# Editing a nanobody against an MmyB-like ligand-binding domain

The target was the MmyB-like transcription regulator ligand binding domain-containing protein from Cellulomonas oligotrophica.

Target sequence: MSRRPVYAVDRYWDVLATNALAAYVFGIEPGHNCLVTFFTDEGTARRYPFRDVAGPMMVAQFRAHAARYADDARFREIVEDLLDRSAEFRTLWDRHVVGVTPHVDLVYDHPSLGRLSFAPTVLTPADGADLRLFVYIPKAGTPTEQALRRIV

Starting nanobody, numbered sequentially along the chain: QVQLQESGGGLVQPGGSLRLSCSASGSISRFELMGWYRQALGKQRELVANIISDGDAIYIDSVKGRFTISRDNAKNMVYLQMNSLKPEDTAVYFCNAYRYRYGNSASSETYWGQGTQVTVSS

This is the structural model for those sequences.
């Protein structure tokens, strides 16, 4: 049986759906916003050892969507909230990070499972700017798959 | 090139059930993702359910527990069993198939069916 965390987000990084494994591993559920959680949840600092890659990628993707939908108030609301709550977000936002970030492995330090390494696959159906589905494939040559199997 | 054709839509009373089918003109085993989306009148198309090649599935909250997606790679079919239907489920339902090309999203393959109407009214 495949042990792959899977979840979907909209253009705002709002979680639309998740499988049980993604909910358990990443602590996410529908109604959460991945961008807000990344920058404001105290626990995420310990969970993303390579935040210096992940953070800029998320901000760049969010900025591209915000520019495409300039009249959409929710993008502005999220930016204002994050500027108020996260110095890290403020620094990245003010830097005006640009460019398409390539497919990058995820390393995630789980409090009970230890270090997990994934080769993420990002699926973008035909109207893909508005939906991204993340499928996290355990990285070959790491203990990640075995660690996930221990979750009953 | 794959063509998707939905069937099984129709008029049903609240609390009723429908089973949507999506027939593909070719092998679906190569698609990492297949799914169902819906578009209600005056609304944007929204995800309903996705199923990946290993059979694992995700659902939006409003249908979780009521809808079940499944795929049969041998028959090149994807199904959506819809139970406990509500007027809010009224929409055109679209089948979708997506093939990811690693490292190059511009070459990804995406296919949509033409849609099947589901109407839930008393």
């Amino acid at each position: 049986m495949s042990r792959r965390p899977v979840y979907a987000v909209d253009r705002y990084w709002d979680v639309l759906a998740t499988n049980a494994l993604a909910a358990y591993v990443f602590g996410i559920e529908p109604g959460h916003n991945c961008l807000v959680t990344f920058f404001t949840d105290e626990g995420t600092a310990r969970r993303y050892p390579f935040r210096d890659v992940a953070g800029p990628m998320m901000v760049a993707q969010f900025r591209a969507h915000a520019a495409r939908y300039a009249d959409d108030a929710r993008f502005r609301e999220i930016v204002e909230d994050l500027l108020d709550r996260s110095a890290e977000f403020r620094t990245l936002w003010d830097r005006h990070v640009v460019g398409v970030t390539p497919h990058v492995d995820l390393v995630y330090d789980h409090p009970s499972l230890g270090r997990l390494s994934f080769a993420p696959t990002v699926l973008t159906p035909a109207d893909g700017a508005d939906l991204r589905l993340f499928v996290y494939i355990p990285k070959a040559g790491t203990p990640t798959e075995q660690a996930l199997r221990r979750i009953v | 090139q794959v063509q998707l054709q939905e069937s099984g839509g129709g008029l049903v009373q609240p609390g009723g059930s429908l089973r949507l089918s999506c027939s593909a003109s070719g092998s679906i085993s190569r698609f990492e993702l297949m799914g169902w989306y819906r578009q209600a009148l005056g609304k944007q198309r929204e995800l309903v359910a996705n199923i990946i090649s290993d059979g694992d599935a995700i659902y939006i909250d409003s249908v979780k527990g009521r809808f079940t997606i499944s795929r049969d790679n041998a028959k090149n079919m994807v199904y959506l069993q819809m139970n406990s239907l509500k007027p809010e489920d009224t929409a055109v339902y679209f089948c979708n198939a997506y093939r990811y090309r690693y490292g190059n999203s511009a070459s990804s393959e995406t296919y949509w069916g033409q849609g099947t109407q589901v109407t839930v009214s008393s």

All structures and binding outcomes here were computed, and only experiments could confirm them.

## CDR3 and the target's Leu123 to Ala126

Round 1 introduced Tyr98Asn + Tyr102Arg + Thr110Ser, which scored above the starting design and became the current lead. The binder's Tyr98 had covered target Leu123, Thr124 and Pro125 and hydrogen-bonded to the Thr124 backbone; the smaller Asn kept only Pro125. Ser110 settled against that proline and bonded to the target's Ala126 backbone, while position 102 had no stable contact before or after. Binder Glu32 also gained a salt bridge to target Arg4. With the edits made together, none could take the credit.

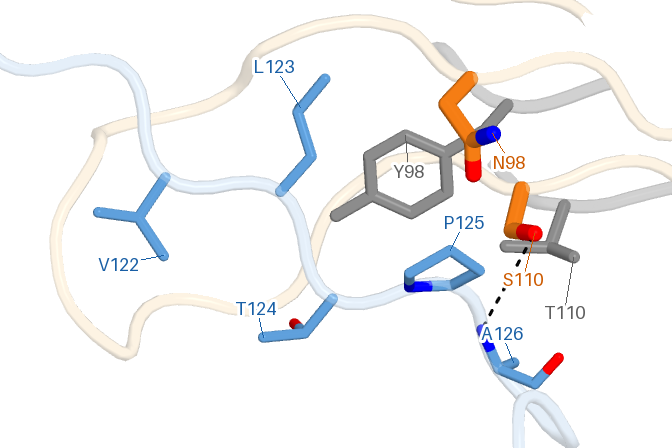
Tyr98Asn and Thr110Ser near target Leu123 to Ala126, with old side chains gray, new ones orange and target residues blue. Each close-up shows one of several predicted models, with close polar atoms joined by dashes; the discussion ignores those that don't recur across predictions.

## CDR2, its N-terminal partners and the CDR3 loop

Round 2 tried Asp56Ser in CDR2, and the design was less likely to bind, by the model. The binder's Asp56 had hydrogen-bonded to target Asn19, whereas Ser bonded to target Ser2, and binder Ile52 lost touch with target Arg4 and Val6. A carboxylate is a good acceptor for an asparagine amide, so Asp may have held this loop in place better than a short hydroxyl could.

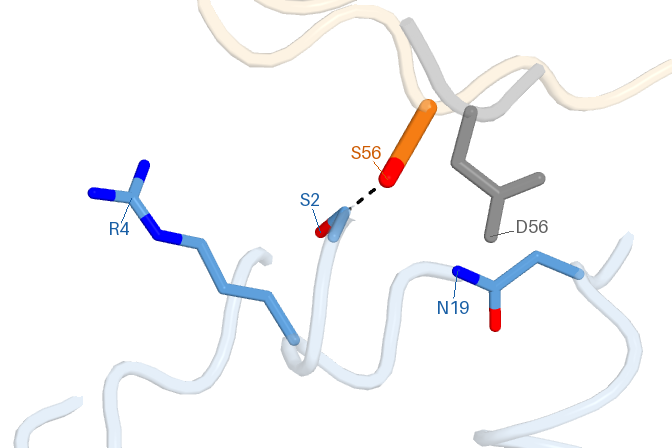
Asp56Ser with target Ser2, Arg4 and Asn19.

In round 3, Asp54Gly + Arg99His + Tyr100Leu scored far below the current lead. Gly54 gave up the contact with target Ser2 and only grazed Met1, and position 99 remained unengaged. Leu100 kept the tyrosine's target partners, Thr121 and Leu123, and added Val135. However, binder Ser110 and Trp112 lost target Pro125 and Ala126, respectively. A new hydrophobic contact evidently did not ensure a better interface.

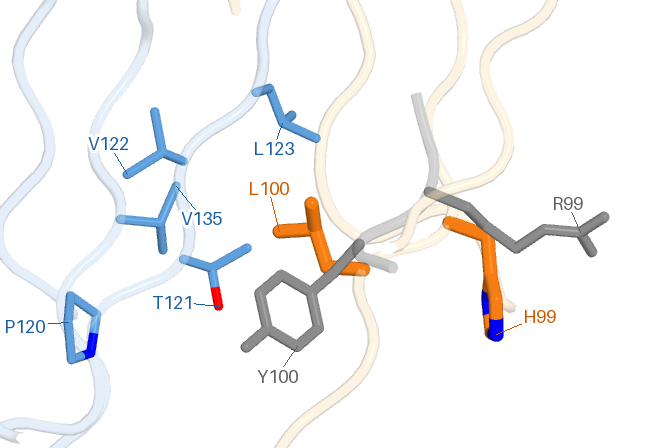
Tyr100Leu and Arg99His beside target Thr121, Leu123 and Val135.

Ser53Lys + Asp56Arg, in round 4, made binding much less likely, by the model. The nanobody adopted a different pose. Lys53 lost the serine's faint contact with target Arg4, and Arg56 traded the Asn19 hydrogen bond for glancing contacts with target Leu16, Asp130 and Leu131. Long, positive side chains may have been unwelcome near the target's own Arg3 and Arg4.

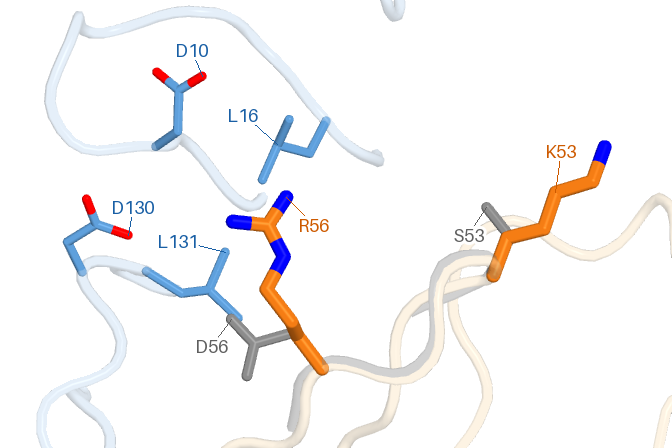
Asp56Arg and Ser53Lys with target Asp10, Leu16, Asp130 and Leu131, the old binder laid onto the new pose.

Round 5 paired Asp54Glu + Gly103Tyr and scored well below the current lead. The longer acid moved from target Ser2 to Met1. In CDR3, where Gly103 had made no lasting contact, Tyr hydrogen-bonded to target Gln61 and rested against Val122. Meanwhile, binder Asn98 and Ser110 both let go of target Pro125, suggesting that the new reach came at the expense of the loop's existing grip.

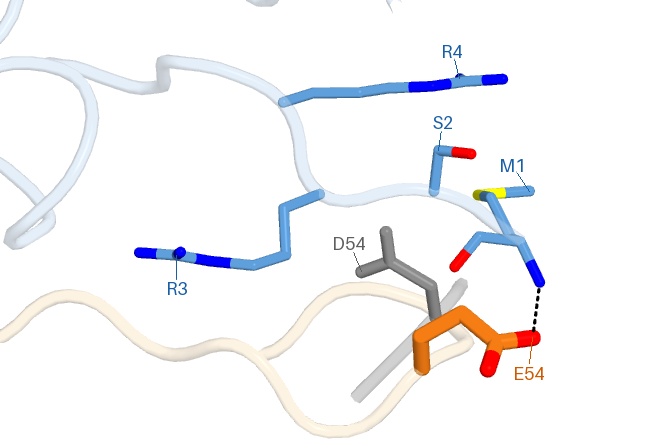
Asp54Glu beside target Met1, Ser2, Arg3 and Arg4.

Round 6 tested Ile58Phe alone, and the model rated the design far less likely to bind. The binder's Ile58 had nestled among target Val6, Ala17, Thr18 and Asn19. Phe kept these and reached Leu133, but binder Ile52 lost target Arg4, and Asn98 and Ser110 again lost Pro125. The larger, rigid ring probably shifted the nanobody enough to disturb distant contacts.

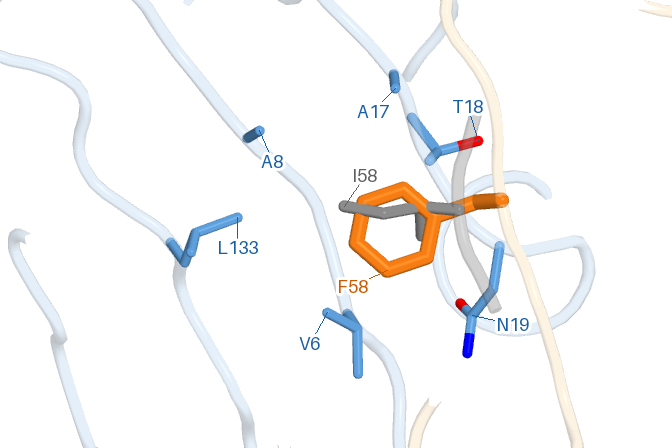
Ile58Phe among target Val6, Ala17, Thr18, Asn19 and Leu133.

## The strand around target Leu123

In round 7, Tyr100Gln + Ser108Asn scored above the current lead and replaced it. Gln100 stayed against target Thr121 but released Leu123. Ser108 had only brushed target Leu123 and Thr124, whereas Asn lay against Leu123 and hydrogen-bonded to both the backbone and side chain of Thr124. An amide can donate and accept hydrogen bonds, which plausibly suited this spot, though the two edits were not separated.

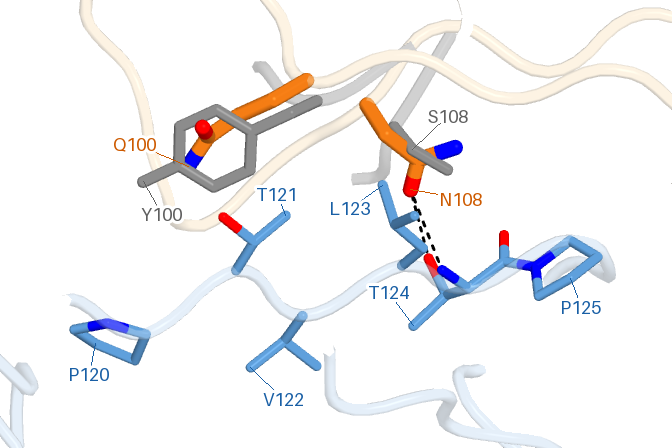
Tyr100Gln and Ser108Asn along target Pro120 to Pro125.

Round 8 brought Ile52Leu + Asp54Thr, which left the design much less likely to bind, by the model. Leu52 retained target Val6 and added Val135, while Thr54 exchanged the aspartate's contact with target Met1 for fleeting ones along the N-terminus. Hydrogen bonds from binder Asp56 to target Asn19 and from Asn108 to the Thr124 side chain disappeared. Those losses may have outweighed the added hydrophobic contact.

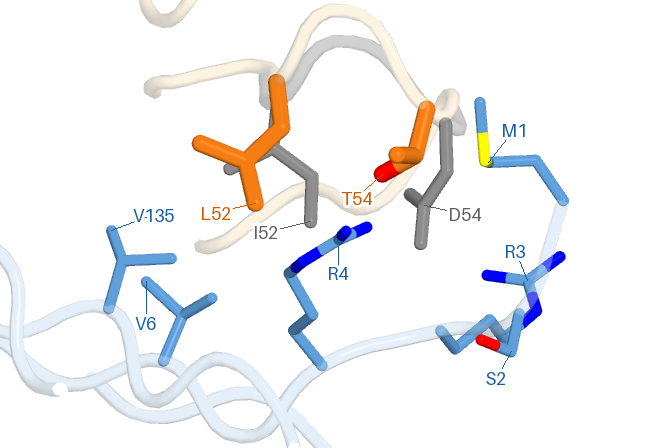
Ile52Leu and Asp54Thr near target Met1 to Arg4, Val6 and Val135.

Leu33Phe + Ile52Leu + Asp54Glu, in round 9, scored about level with the current lead, which stayed in place. In CDR1, Phe33 extended the leucine's coverage of target Leu123 and Leu133 to Val6 and Val135. Leu52 kept target Val6, and Glu54 left Met1 for a salt bridge with Arg4. Binder Asn50 lost target Leu133 and Gln100 lost Thr121, so gains and losses may have cancelled. Leu52 and Glu54, each previously part of a poor combination, were tolerated in this one.

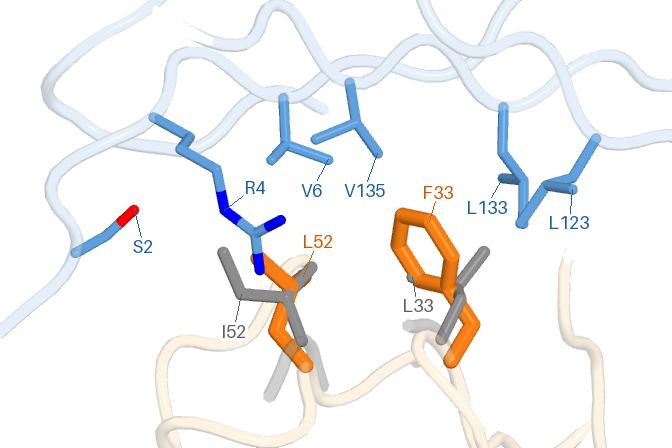
Leu33Phe and Ile52Leu with target Arg4, Val6, Leu123, Leu133 and Val135.

## The loop around target Pro125

Round 10 combined Asp56Ser + Tyr59Arg + Ser110Phe and scored far below the current lead. The model could not place this nanobody reliably, so no new contacts could be read. Previously, binder Asp56 had bonded to target Asn19, Tyr59 had skimmed Leu16 and Ala17, and Ser110 had sat against Pro125 and bonded to its backbone. Phe lacks that hydroxyl and needs more room, making it a possible culprit.

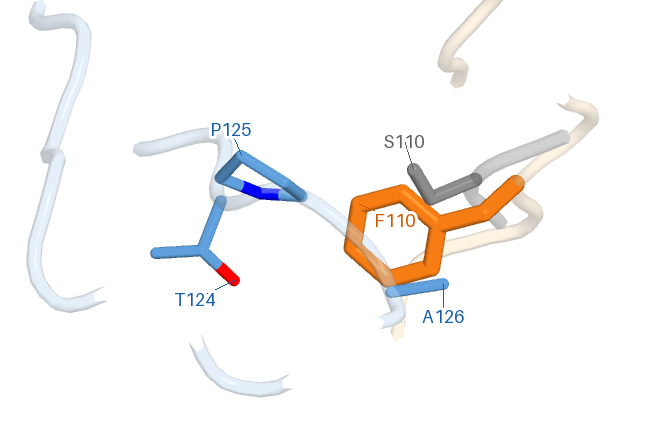
Ser110Phe beside target Thr124, Pro125 and Ala126.

With Asn98Met in round 11, the design was more likely to bind, by the model, and became the current lead. By then, binder Asn98 was touching target Leu123 and Pro125. Met spanned both and Thr124 as well, and binder Leu33 gained target Val135. Because this edit stood alone, the improvement belonged to it. A flexible, nonpolar side chain probably fitted the leucine and proline surfaces better than a short amide.

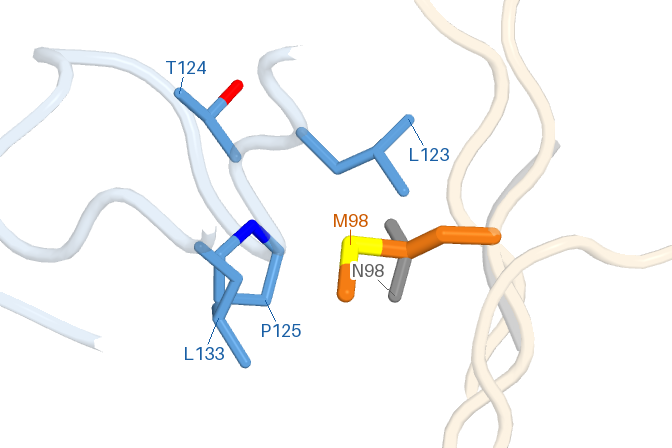
Asn98Met against target Leu123, Thr124, Pro125 and Leu133.

Round 12 restored two starting residues through Met98Tyr + Asn108Ser and scored below the current lead. Tyr covered the same target residues as Met and bonded to the Thr124 backbone. Ser108, however, made no lasting contact, giving up the asparagine's hold on target Leu123 and Thr124. Binder Leu33 lost target Val135, Tyr37 lost Pro125 and Ile52 lost Val6. The tyrosine's bond apparently could not make up for these changes.

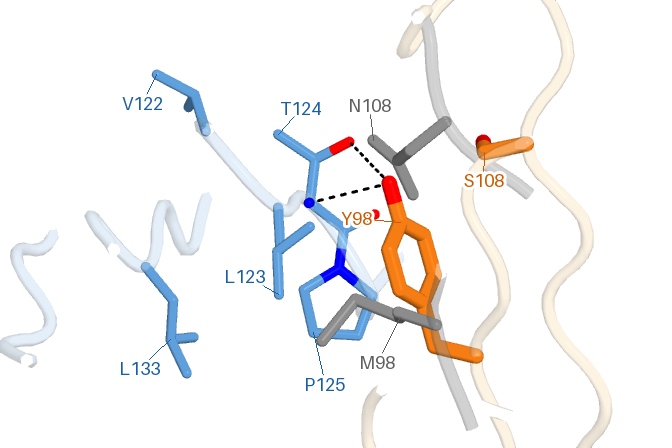
Met98Tyr and Asn108Ser near target Val122 to Pro125 and Leu133.

In round 13, Asp56Ser + Ala57Thr + Met98Glu made binding less likely, by the model. This time Ser56 kept the hydrogen bond to target Asn19, though with less surrounding contact, and position 57 remained marginal. Glu98 touched target Leu123 and Pro125 but not Thr124, and binder Asn108 lost its bond to that threonine's side chain. A charge on this largely nonpolar patch may have been costly, although Asp56Ser had already hurt by itself.

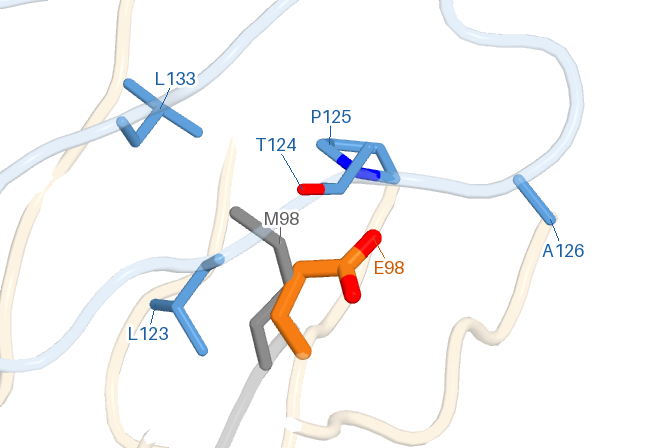
Met98Glu with target Leu123 to Ala126 and Leu133.

## The rim and the hydrophobic centre

Asp54Asn + Asn96Phe, in round 14, scored far below the current lead. No dependable pose emerged. Both original residues had been peripheral, with binder Asp54 hovering near target Met1 to Arg4 and Asn96 just reaching Pro125. Removing a negative charge near arginines or crowding the proline with a ring could have mattered, but such light contacts did not explain the size of the drop.

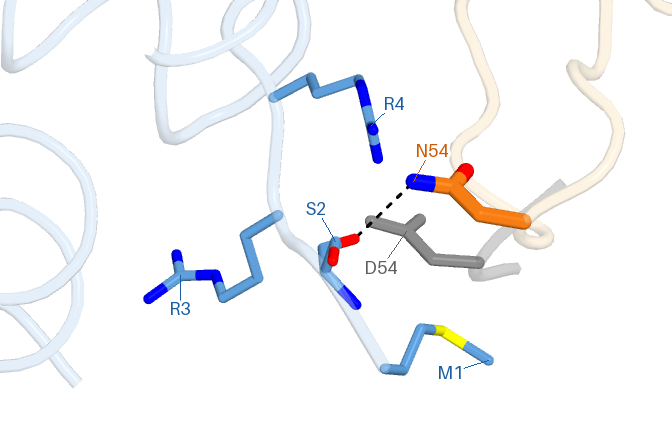
Asp54Asn next to target Met1 to Arg4.

Round 15 applied Leu33Phe + Asp56Val + Asn96Gly, giving a design less likely to bind, by the model. Phe33 added target Val6 to the leucine's partners, Leu123, Leu133 and Val135. Val56 still touched target Asn19 but could not hydrogen-bond through its side chain, and Gly96 lost the slight contact with Pro125. Binder Tyr37 also lost Pro125, and Met98 lost Thr124. The missing Asn19 bond was one plausible cause among several.

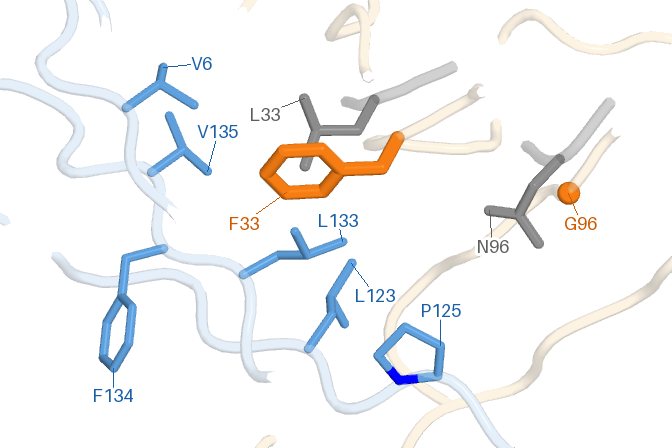
Leu33Phe and Asn96Gly with target Val6, Leu123, Pro125, Leu133 and Val135.

In round 16, Tyr59Gln + Met98Tyr + Ala106Phe scored below the current lead. Position 59 still only skimmed target Leu16 and Ala17, and Phe106 lost the alanine's faint contact with target His103. Tyr98 kept the methionine's partners and bonded to the backbone and side chain of target Thr124. Yet binder Leu33, Tyr37 and Ile52 lost the same contacts as in round 12. That repetition suggested the ring displaced its neighbours, though Met98Tyr was never tested alone.

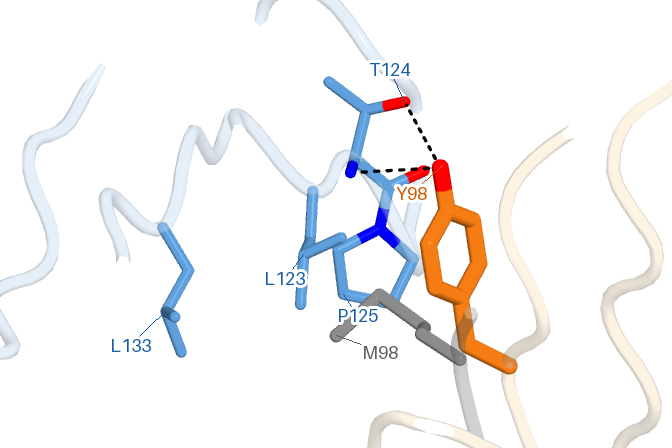
Met98Tyr against target Leu123, Thr124, Pro125 and Leu133.

## The complete interface

The best design came from round 11 and carried Tyr98Met + Tyr100Gln + Tyr102Arg + Ser108Asn + Thr110Ser relative to the start. It was far more likely to bind than the starting nanobody, by the model, and its interface was predicted with confidence.

Final sequence: QVQLQESGGGLVQPGGSLRLSCSASGSISRFELMGWYRQALGKQRELVANIISDGDAIYIDSVKGRFTISRDNAKNMVYLQMNSLKPEDTAVYFCNAMRQRRGNSASNESYWGQGTQVTVSS

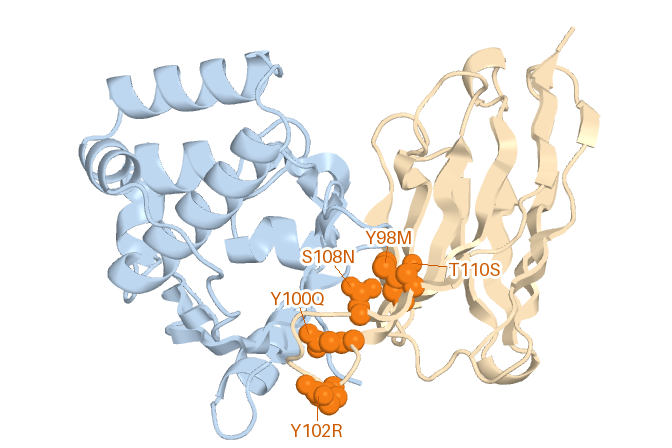
The final complex, with the target pale blue, the binder pale orange and side chains that differ from the start as orange spheres.

## What this target wants from a binder

The predictions favored a close fit around target Leu123, Thr124 and Pro125, with a flexible, nonpolar Met at binder position 98. Around it they favored modest polar side chains: Asn108 bonding to target Thr124, Ser110 to the Pro125 backbone and Gln100 to Thr121, although these were only introduced in combinations. The binder's framework Tyr37 and Trp112 also enclosed the proline, while Leu33 covered target Leu123, Leu133 and Val135.

In CDR2, the predictions favored Asp56 as the partner for target Asn19 and the compact, aliphatic Ile58 against target Val6 and Ala17 to Asn19. Binder Ile52 supported this side at target Arg4 and Val6. An acid at position 54 looked prudent, since every design without one scored far lower, albeit with other edits present.

The clearest changes to avoid were Phe at binder position 58 and Ser at 56. Combinations that put positive charges in CDR2, Glu or Tyr in place of Met98, or Phe at 96 or 110 were also disfavored. New contacts often coincided with losses elsewhere, and the predictions generally favored designs that held both the Asn19 region and the Pro125 loop.